The starting design is an 85-residue minibinder of three helices and a short strand, set against a DUF370 domain-containing protein from a Clostridiaceae bacterium.

Target: MYVHIGGEYVVSDRFIVAIIDLDHVYPHQTDMKRFLMAQEKSGRMEYIGTELPQSLIITMDRSFVSPLSSQTIVQRMLKGAENQEKTIPKSM

Starting binder: MSERLKRFLEFKKEANKALKEAFKKAKKKEEFFDKVFKELIKVEEKYQKKYGPDFFSDLDALSEEGLSDDIETDIVVVISANKFQ

Predicted starting complex, target first:
């Protein structure tokens, strides 16, 4: 099942490991900075657009910083489960 | 199912288990995010040591192929604000 995660990015929900909400910025989040720096260093980080980031989507091969909230992405995954009965995935 | 896909599903299951436990144990939002990322680093390093440094970069073929079968999946959605206020 494919889900839109912002911009023109579409991913299979089976590839998603976690969706982490970024709605609160903490100074000195050392382990978060280490994780993000490691992802960037290995070329596994993608930034979706230039809008204010709201979520971090960790997938099997890369991570995405998305302007969509985790709630929005979850709602799309639930809506996609309903559309599974229509049998035709739609890429936007 | 390909061996590459089996290995990534193994990683996903272990990562999701670690994240669910971090969510249950955390008392504050800041503690939760620190613990989540610490556990993610640990699980990623484990799998790079187990299967090689290119473990995560070799997934492009799987994402292009798609997962249209009945493969068991588990997604941990980390919703931050509602638990901690």

The binder's second helix lies against a hydrophobic patch around target Ile20 and Phe35. Its first and third helices meet the target loops bearing Phe15 and Met60, and its strand runs alongside target Ile19. All structures and binding outcomes here are computed, not measured. Each mutant is compared with the parent, the best design so far, and every edit is in the binder.

Evaluate Asp34Ile, Phe56Ile and Ile75Val together: is the predicted binding better, worse or equivalent?

Result: Worse. In the parent, Asp34 grazes target Gln29 and Asp31, Phe56 rests on target Arg44, and Ile75 meets target Asp13. The mutant has no reliable placement. Shrinking two packing side chains may contribute, but no single edit can be blamed.

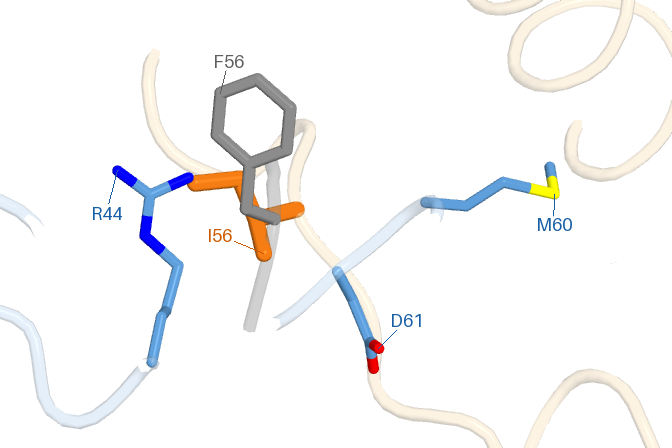
Phe56Ile near target Arg44, Met60 and Asp61, with the old side chain gray, the new one orange and target residues blue. Only one of the repeated predictions is pictured each time, with dashes for its possible hydrogen bonds; only those that persist from model to model count as bonds in the text.

If you tried Leu19Phe, Ile41Leu and Ile79Leu, what outcome would you anticipate?

Result: A predicted decline. Phe19 packs against target Ala18, which leucine only brushed. In the second helix, Leu41 keeps target Phe35 but trades Arg34 for Asp31, while Leu79 loses a faint contact with target Ser70. Binder Lys29 gains a salt bridge to target Asp21, but binder Glu44 loses its hydrogen bond to target Gln39. Even swaps among hydrophobic residues can rearrange an interface.

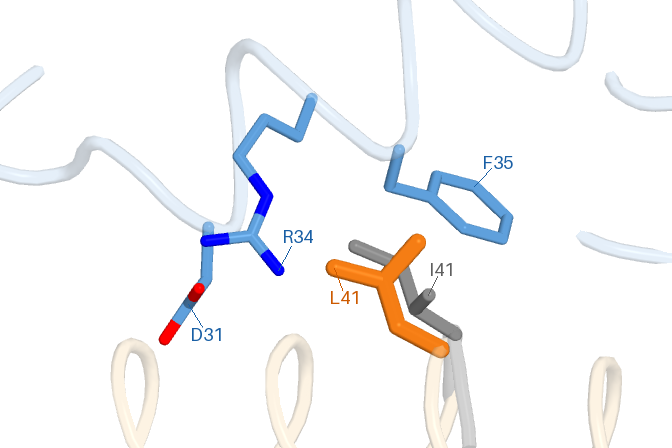
Ile41Leu beside target Asp31, Arg34 and Phe35.

Do Phe37Asn, Leu67Tyr and Asp69Gln render the binder less effective?

Result: Yes, far less effective by prediction. Parent Phe37 nestles among target Ile20, Asp31, Met32, Phe35 and Leu56. Leu67 covers target Arg14 and Phe15, and Asp69 makes a backbone hydrogen bond with that arginine. The mutant cannot be placed with confidence. A small polar amide in the hydrophobic patch is the likeliest cause, though it is not tested alone.

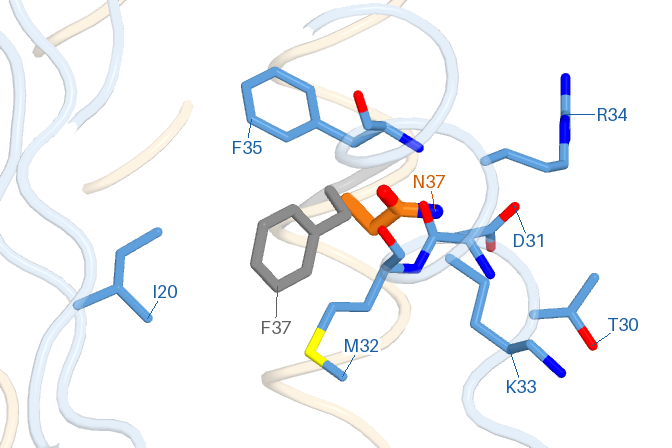
Phe37Asn overlaid on the parent's pose, near target Ile20, Met32 and Phe35.

Evaluate Val77Ala: a better, worse or equivalent binder?

Result: Equivalent in the prediction, so the parent stays. Valine, in the binder's strand, packs on target Ile19, whereas alanine only skims target Val17, Ala18 and Ile19. Side-chain bulk here seems to contribute little.

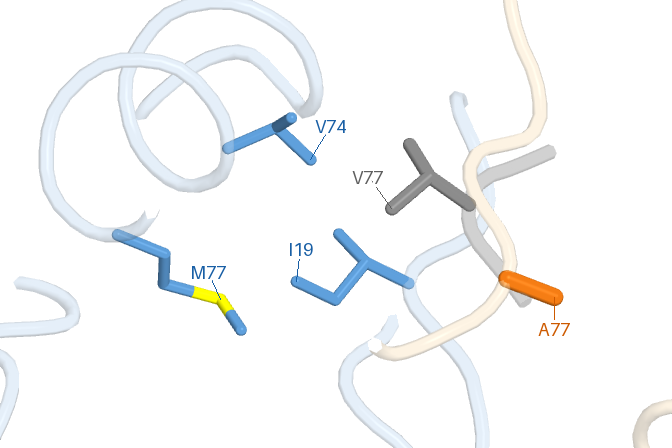
Val77Ala with target Ile19, Val74 and Met77.

What would you anticipate from Ser63Ile?

Result: A large decline in predicted binding. Ser63, in the third helix, sits against target Phe15, and with isoleucine no dependable pose emerges. A hydrophobic residue might seem a natural partner for the ring, but there is probably no room for a branched side chain.

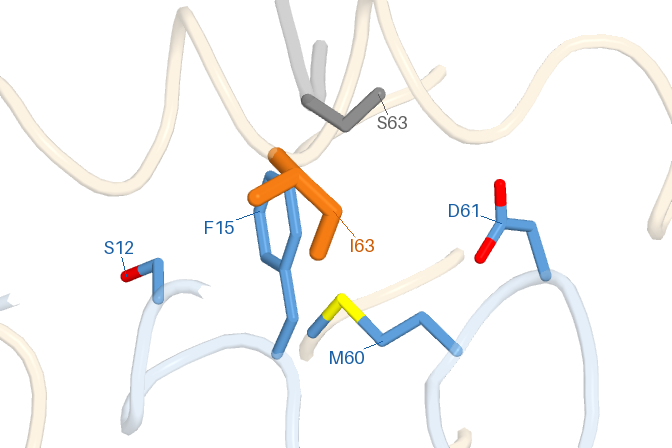
Ser63Ile overlaid on the parent's pose, near target Phe15, Met60 and Asp61.

Does Leu19Asn make the binder less effective?

Result: Yes, predicted binding is far weaker. Leu19, in the first helix, hardly reaches target Ala18, yet the mutant's placement becomes uncertain. So faint a contact does not explain the loss. Leucine may support the binder's own hydrophobic core, which asparagine would do poorly.

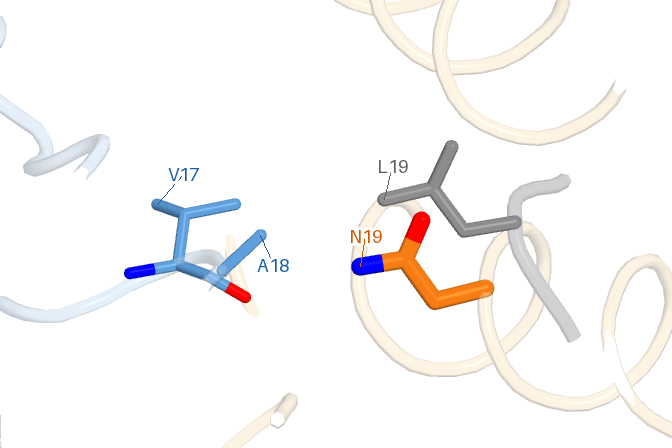
Leu19Asn near target Val17 and Ala18.

Evaluate Lys29Pro, Glu30Gly and Asp34Lys together: better, worse or equivalent?

Result: A worse binder, as modelled. In the parent, Lys29 forms a salt bridge with target Asp23, Glu30 has no stable partner, and Asp34 lightly touches target Gln29 and Asp31. The mutant lacks a convincing pose. Proline removes the bridging charge, and with glycine may unsettle the second helix, but the effects cannot be separated.

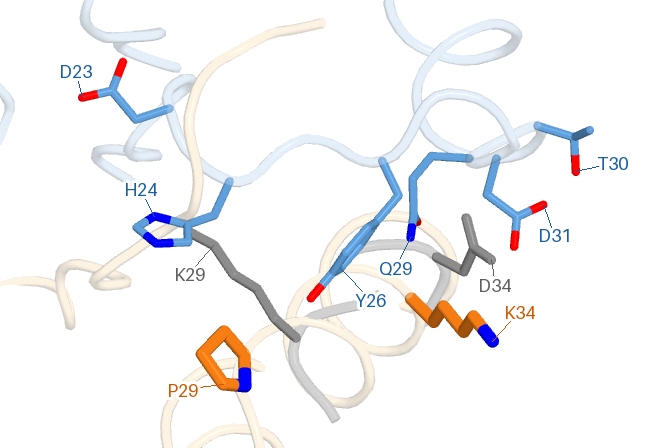
Asp34Lys and Lys29Pro with target Asp23, Gln29 and Asp31.

If you tried Ser80Arg, what would you expect?

Result: A predicted decline. Ser80, just past the binder's strand, lies at the edge of target Asp21. Arginine could in principle pair with that acid, but finds no lasting contact. Opposite charges help only when geometry brings them together.

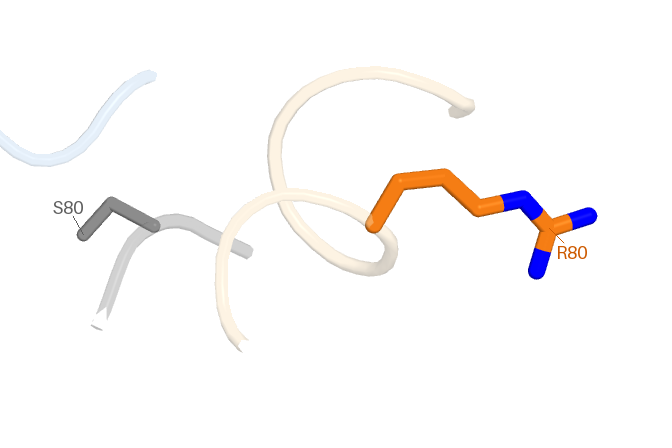
Ser80Arg with the old binder laid onto the new pose and no target residue close enough to draw.

Does Glu30Gln render the binder less effective?

Result: No, it is predicted to be more effective, and becomes the parent. Glutamate had no consistent contact, while glutamine brushes target Gln29. Binder Val77 gains a backbone hydrogen bond with target Ile19, and binder Phe8 and Leu62 reach target Val17 and Met60, respectively. Binder Phe33 and Leu59 lose packing. Removing a negative charge near target Asp23 and Asp31 may let the binder settle better.

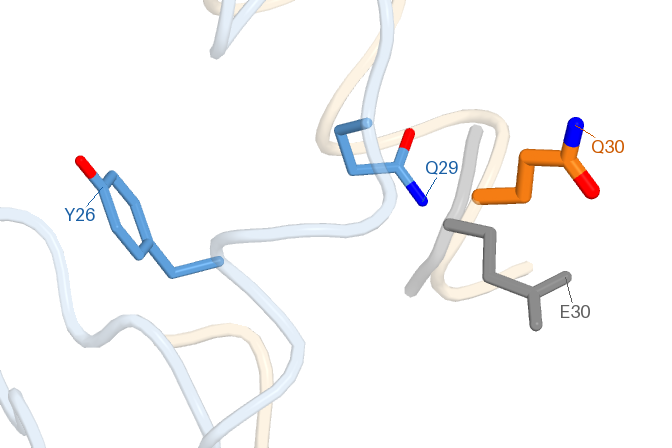
Glu30Gln beside target Tyr26 and Gln29.

Evaluate Asp74Asn: better, worse or equivalent?

Result: Better by prediction, and the edit is carried forward. Aspartate, in the loop before the binder's strand, had no regular partner, whereas asparagine just reaches target Arg14. Binder Ile79 now packs on target Ile20, and binder Ala81 pairs backbones with target Asp21. Binder Asp60 loses its salt bridge to target Arg62, and binder Ser80 a hydrogen bond to target Asp21. The neutral amide may help the strand lie along the target's.

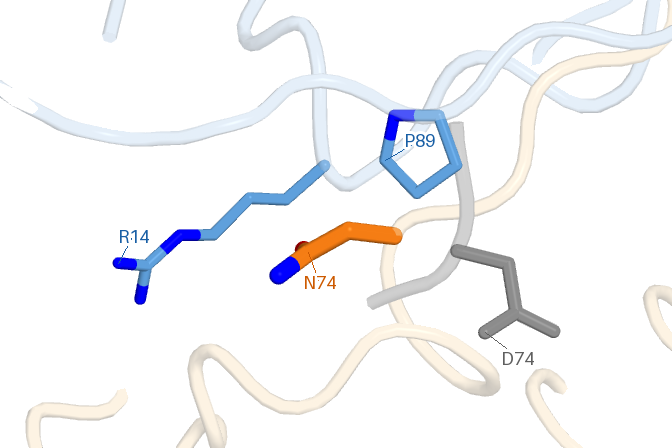
Asp74Asn with target Arg14 and Pro89.

What outcome would you anticipate from Ala15Leu, Asp60Lys and Ala81Leu?

Result: A predicted improvement, and the new parent carries all three. Leu15 adds a light touch on target Met60 to alanine's on target Val17. Lys60 packs against target Asp61 and Arg62, where aspartate had no firm contact, despite sharing the arginine's charge. Leu81 gives up the backbone bond to target Asp21 and leans on target Tyr26. The pose shifts, bringing binder Phe11 and Lys12 onto target Met60. Added hydrophobic contact may help, but the credit belongs to the set.

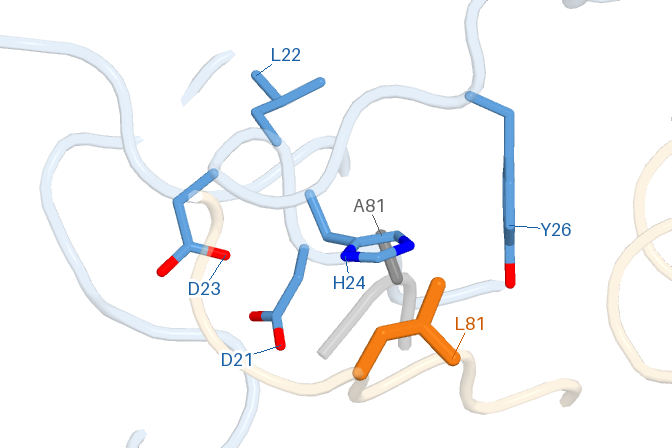
Ala81Leu near target Asp21, His24 and Tyr26.

Does Glu44Arg make the binder less effective?

Result: Yes, much less effective in the model. Glu44, in the second helix, packs on target Phe35, hydrogen-bonds to target Gln39 and forms a salt bridge with target Arg44. Arginine replaces all this with a hydrogen bond to the backbone of target Met60, and binder Phe56 slips off target Arg44. This site appears to need the negative charge.

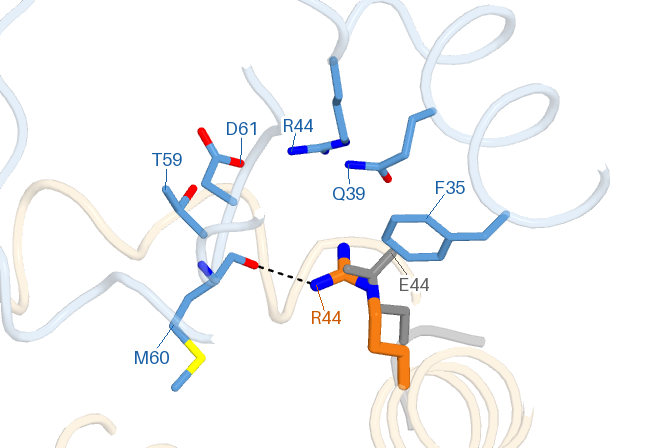
Glu44Arg among target Phe35, Gln39, Arg44 and Met60.

Evaluate Lys29Pro, Glu44Arg and Phe56Ile together: better, worse or equivalent?

Result: Far worse, as predicted. Pro29 loses lysine's slight contact with target Tyr26, while Ile56 still packs on target Arg44. The binder's new Arg44 keeps the hydrogen bond to target Gln39, but faces the target's own Arg44 with a like charge. Since Glu44Arg alone is so costly, it could account for the drop.

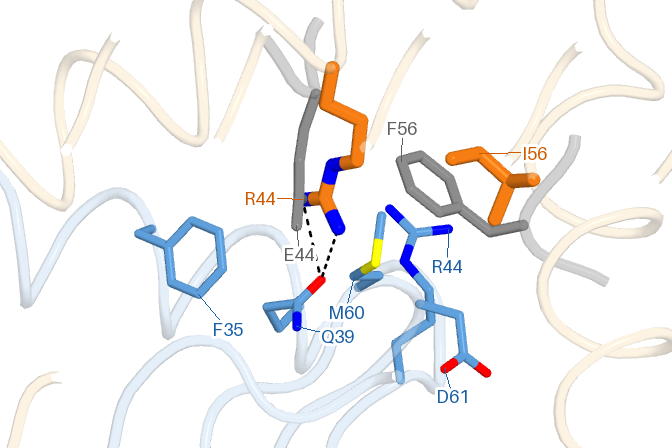
Glu44Arg and Phe56Ile with target Gln39, Arg44 and Met60.

If you tried Gln30Arg, what would you anticipate?

Result: Essentially no predicted change, and glutamine stays. By now Gln30 packs on target Tyr26, and arginine does the same, with binder Ile41 also reaching target Asp31. This suggests that the earlier gain came from shedding the acid, with a positive charge adding little.

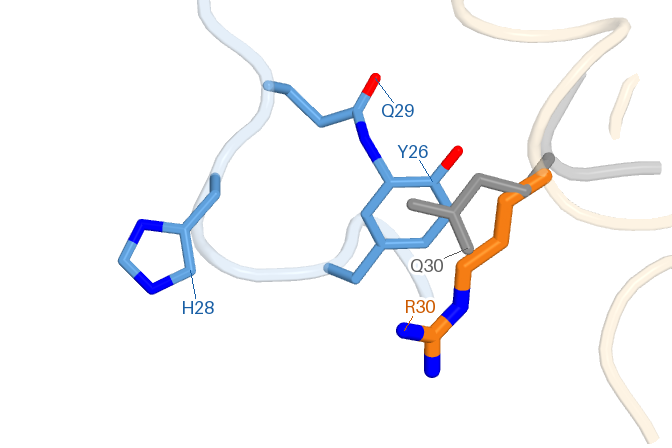
Gln30Arg beside target Tyr26, His28 and Gln29.

Does Asn82Asp render the binder less effective?

Result: No, it is computed to be about equally effective, and the parent stands. Asn82, in the binder's tail, makes a backbone hydrogen bond with target His24, while aspartate holds no steady contact. This peripheral bond seems dispensable, and an acid is tolerated here.

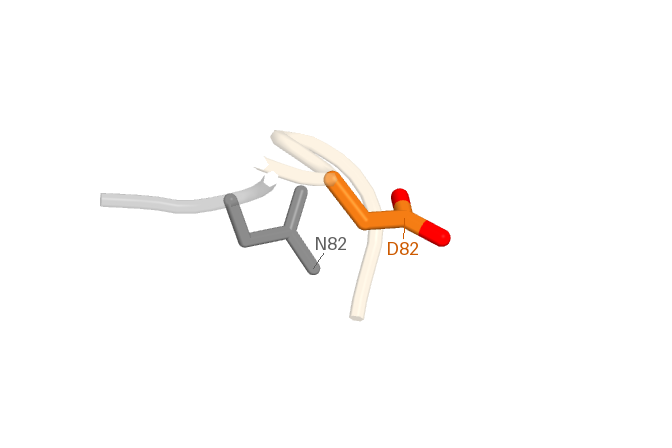
Asn82Asp, with no target residue close enough to draw.

Evaluate Phe11Val, Lys29Leu and Ile79Trp together: better, worse or equivalent?

Result: A far worse binder in the prediction. Parent Phe11 packs on target Met60, and Lys29 grazes target Tyr26. Ile79 pairs its backbone with target Ile19 and Asp21 while resting on target Ile20. No trustworthy pose is found for the mutant. Tryptophan may crowd the paired strands and valine may fall short of the methionine, but neither is isolated.

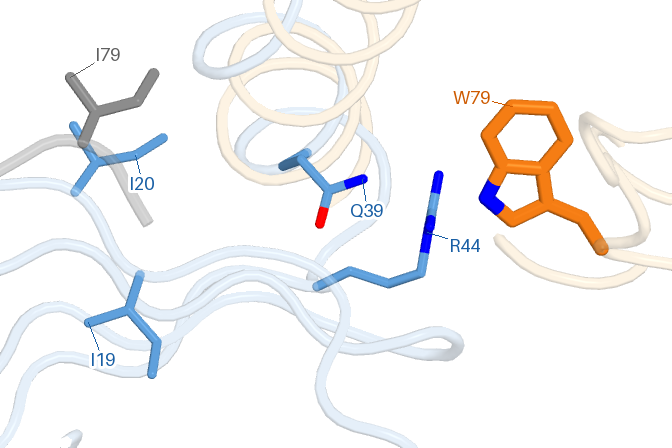
Ile79Trp overlaid on the parent's pose, near target Ile19 and Ile20.

What would you expect from Leu59Met?

Result: Essentially no change in predicted binding, so leucine stays. Both side chains pack against target Asp61 from the third helix, and their similar size and hydrophobicity probably make them interchangeable.

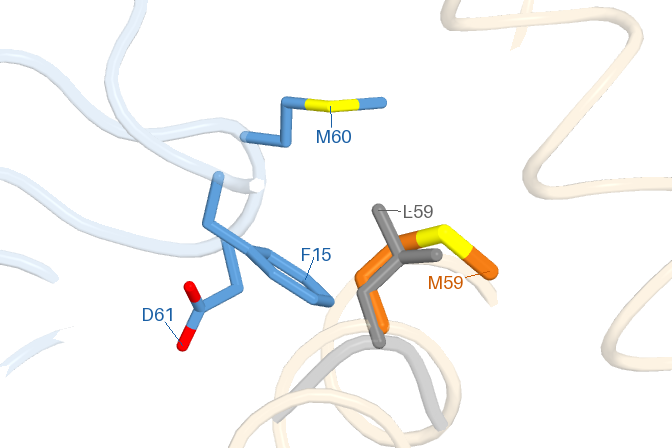
Leu59Met with target Phe15, Met60 and Asp61.

The best design overall carries Ala15Leu, Glu30Gln, Asp60Lys, Asp74Asn and Ala81Leu. It is predicted to bind far better than the start, with a confidently modelled interface.

Final binder: MSERLKRFLEFKKELNKALKEAFKKAKKKQEFFDKVFKELIKVEEKYQKKYGPDFFSDLKALSEEGLSDDIETNIVVVISLNKFQ

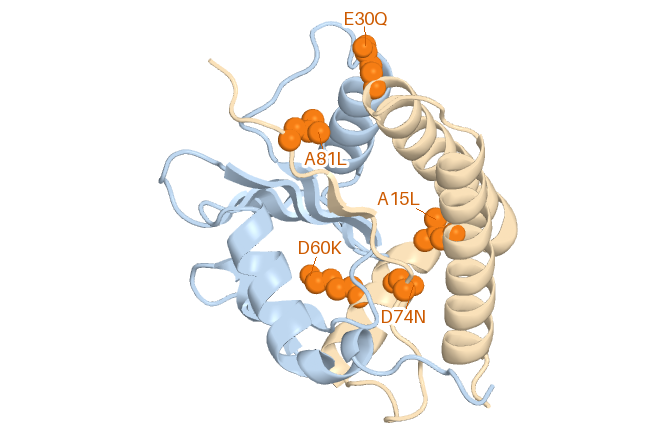
The final complex, with the target pale blue, the binder pale orange and the side chains that differ from the start as orange spheres.

For this target, the predictions favor a hydrophobic face on the second helix, with binder Phe33, Phe37, Leu40 and Ile41 covering the patch around target Ile20, Met32, Phe35 and Ile58. Beside it, they favor an acid at binder position 44 to meet target Gln39 and Arg44. Binder Phe8 and Phe11 cover target Met60, and binder position 63 seems to need a small side chain against target Phe15.

Binder Val77 and Ile79 pair backbones with the target strand from Val17 to Asp21, though alanine suffices at 77 in the earlier parent. Glutamine or arginine suits binder position 30, and asparagine suits 74, where it ends up hydrogen-bonding to the backbone of target Arg14 and Ile16. Binder positions 59 and 82 tolerate similarly sized replacements.

In the binder, the predictions argue against acids at 30 and 74, arginine at 44 or 80, isoleucine at 63 and asparagine at 19. Less certainly, because they were tried only alongside other edits, they also disfavor a polar residue at 37 and a very bulky one at 79.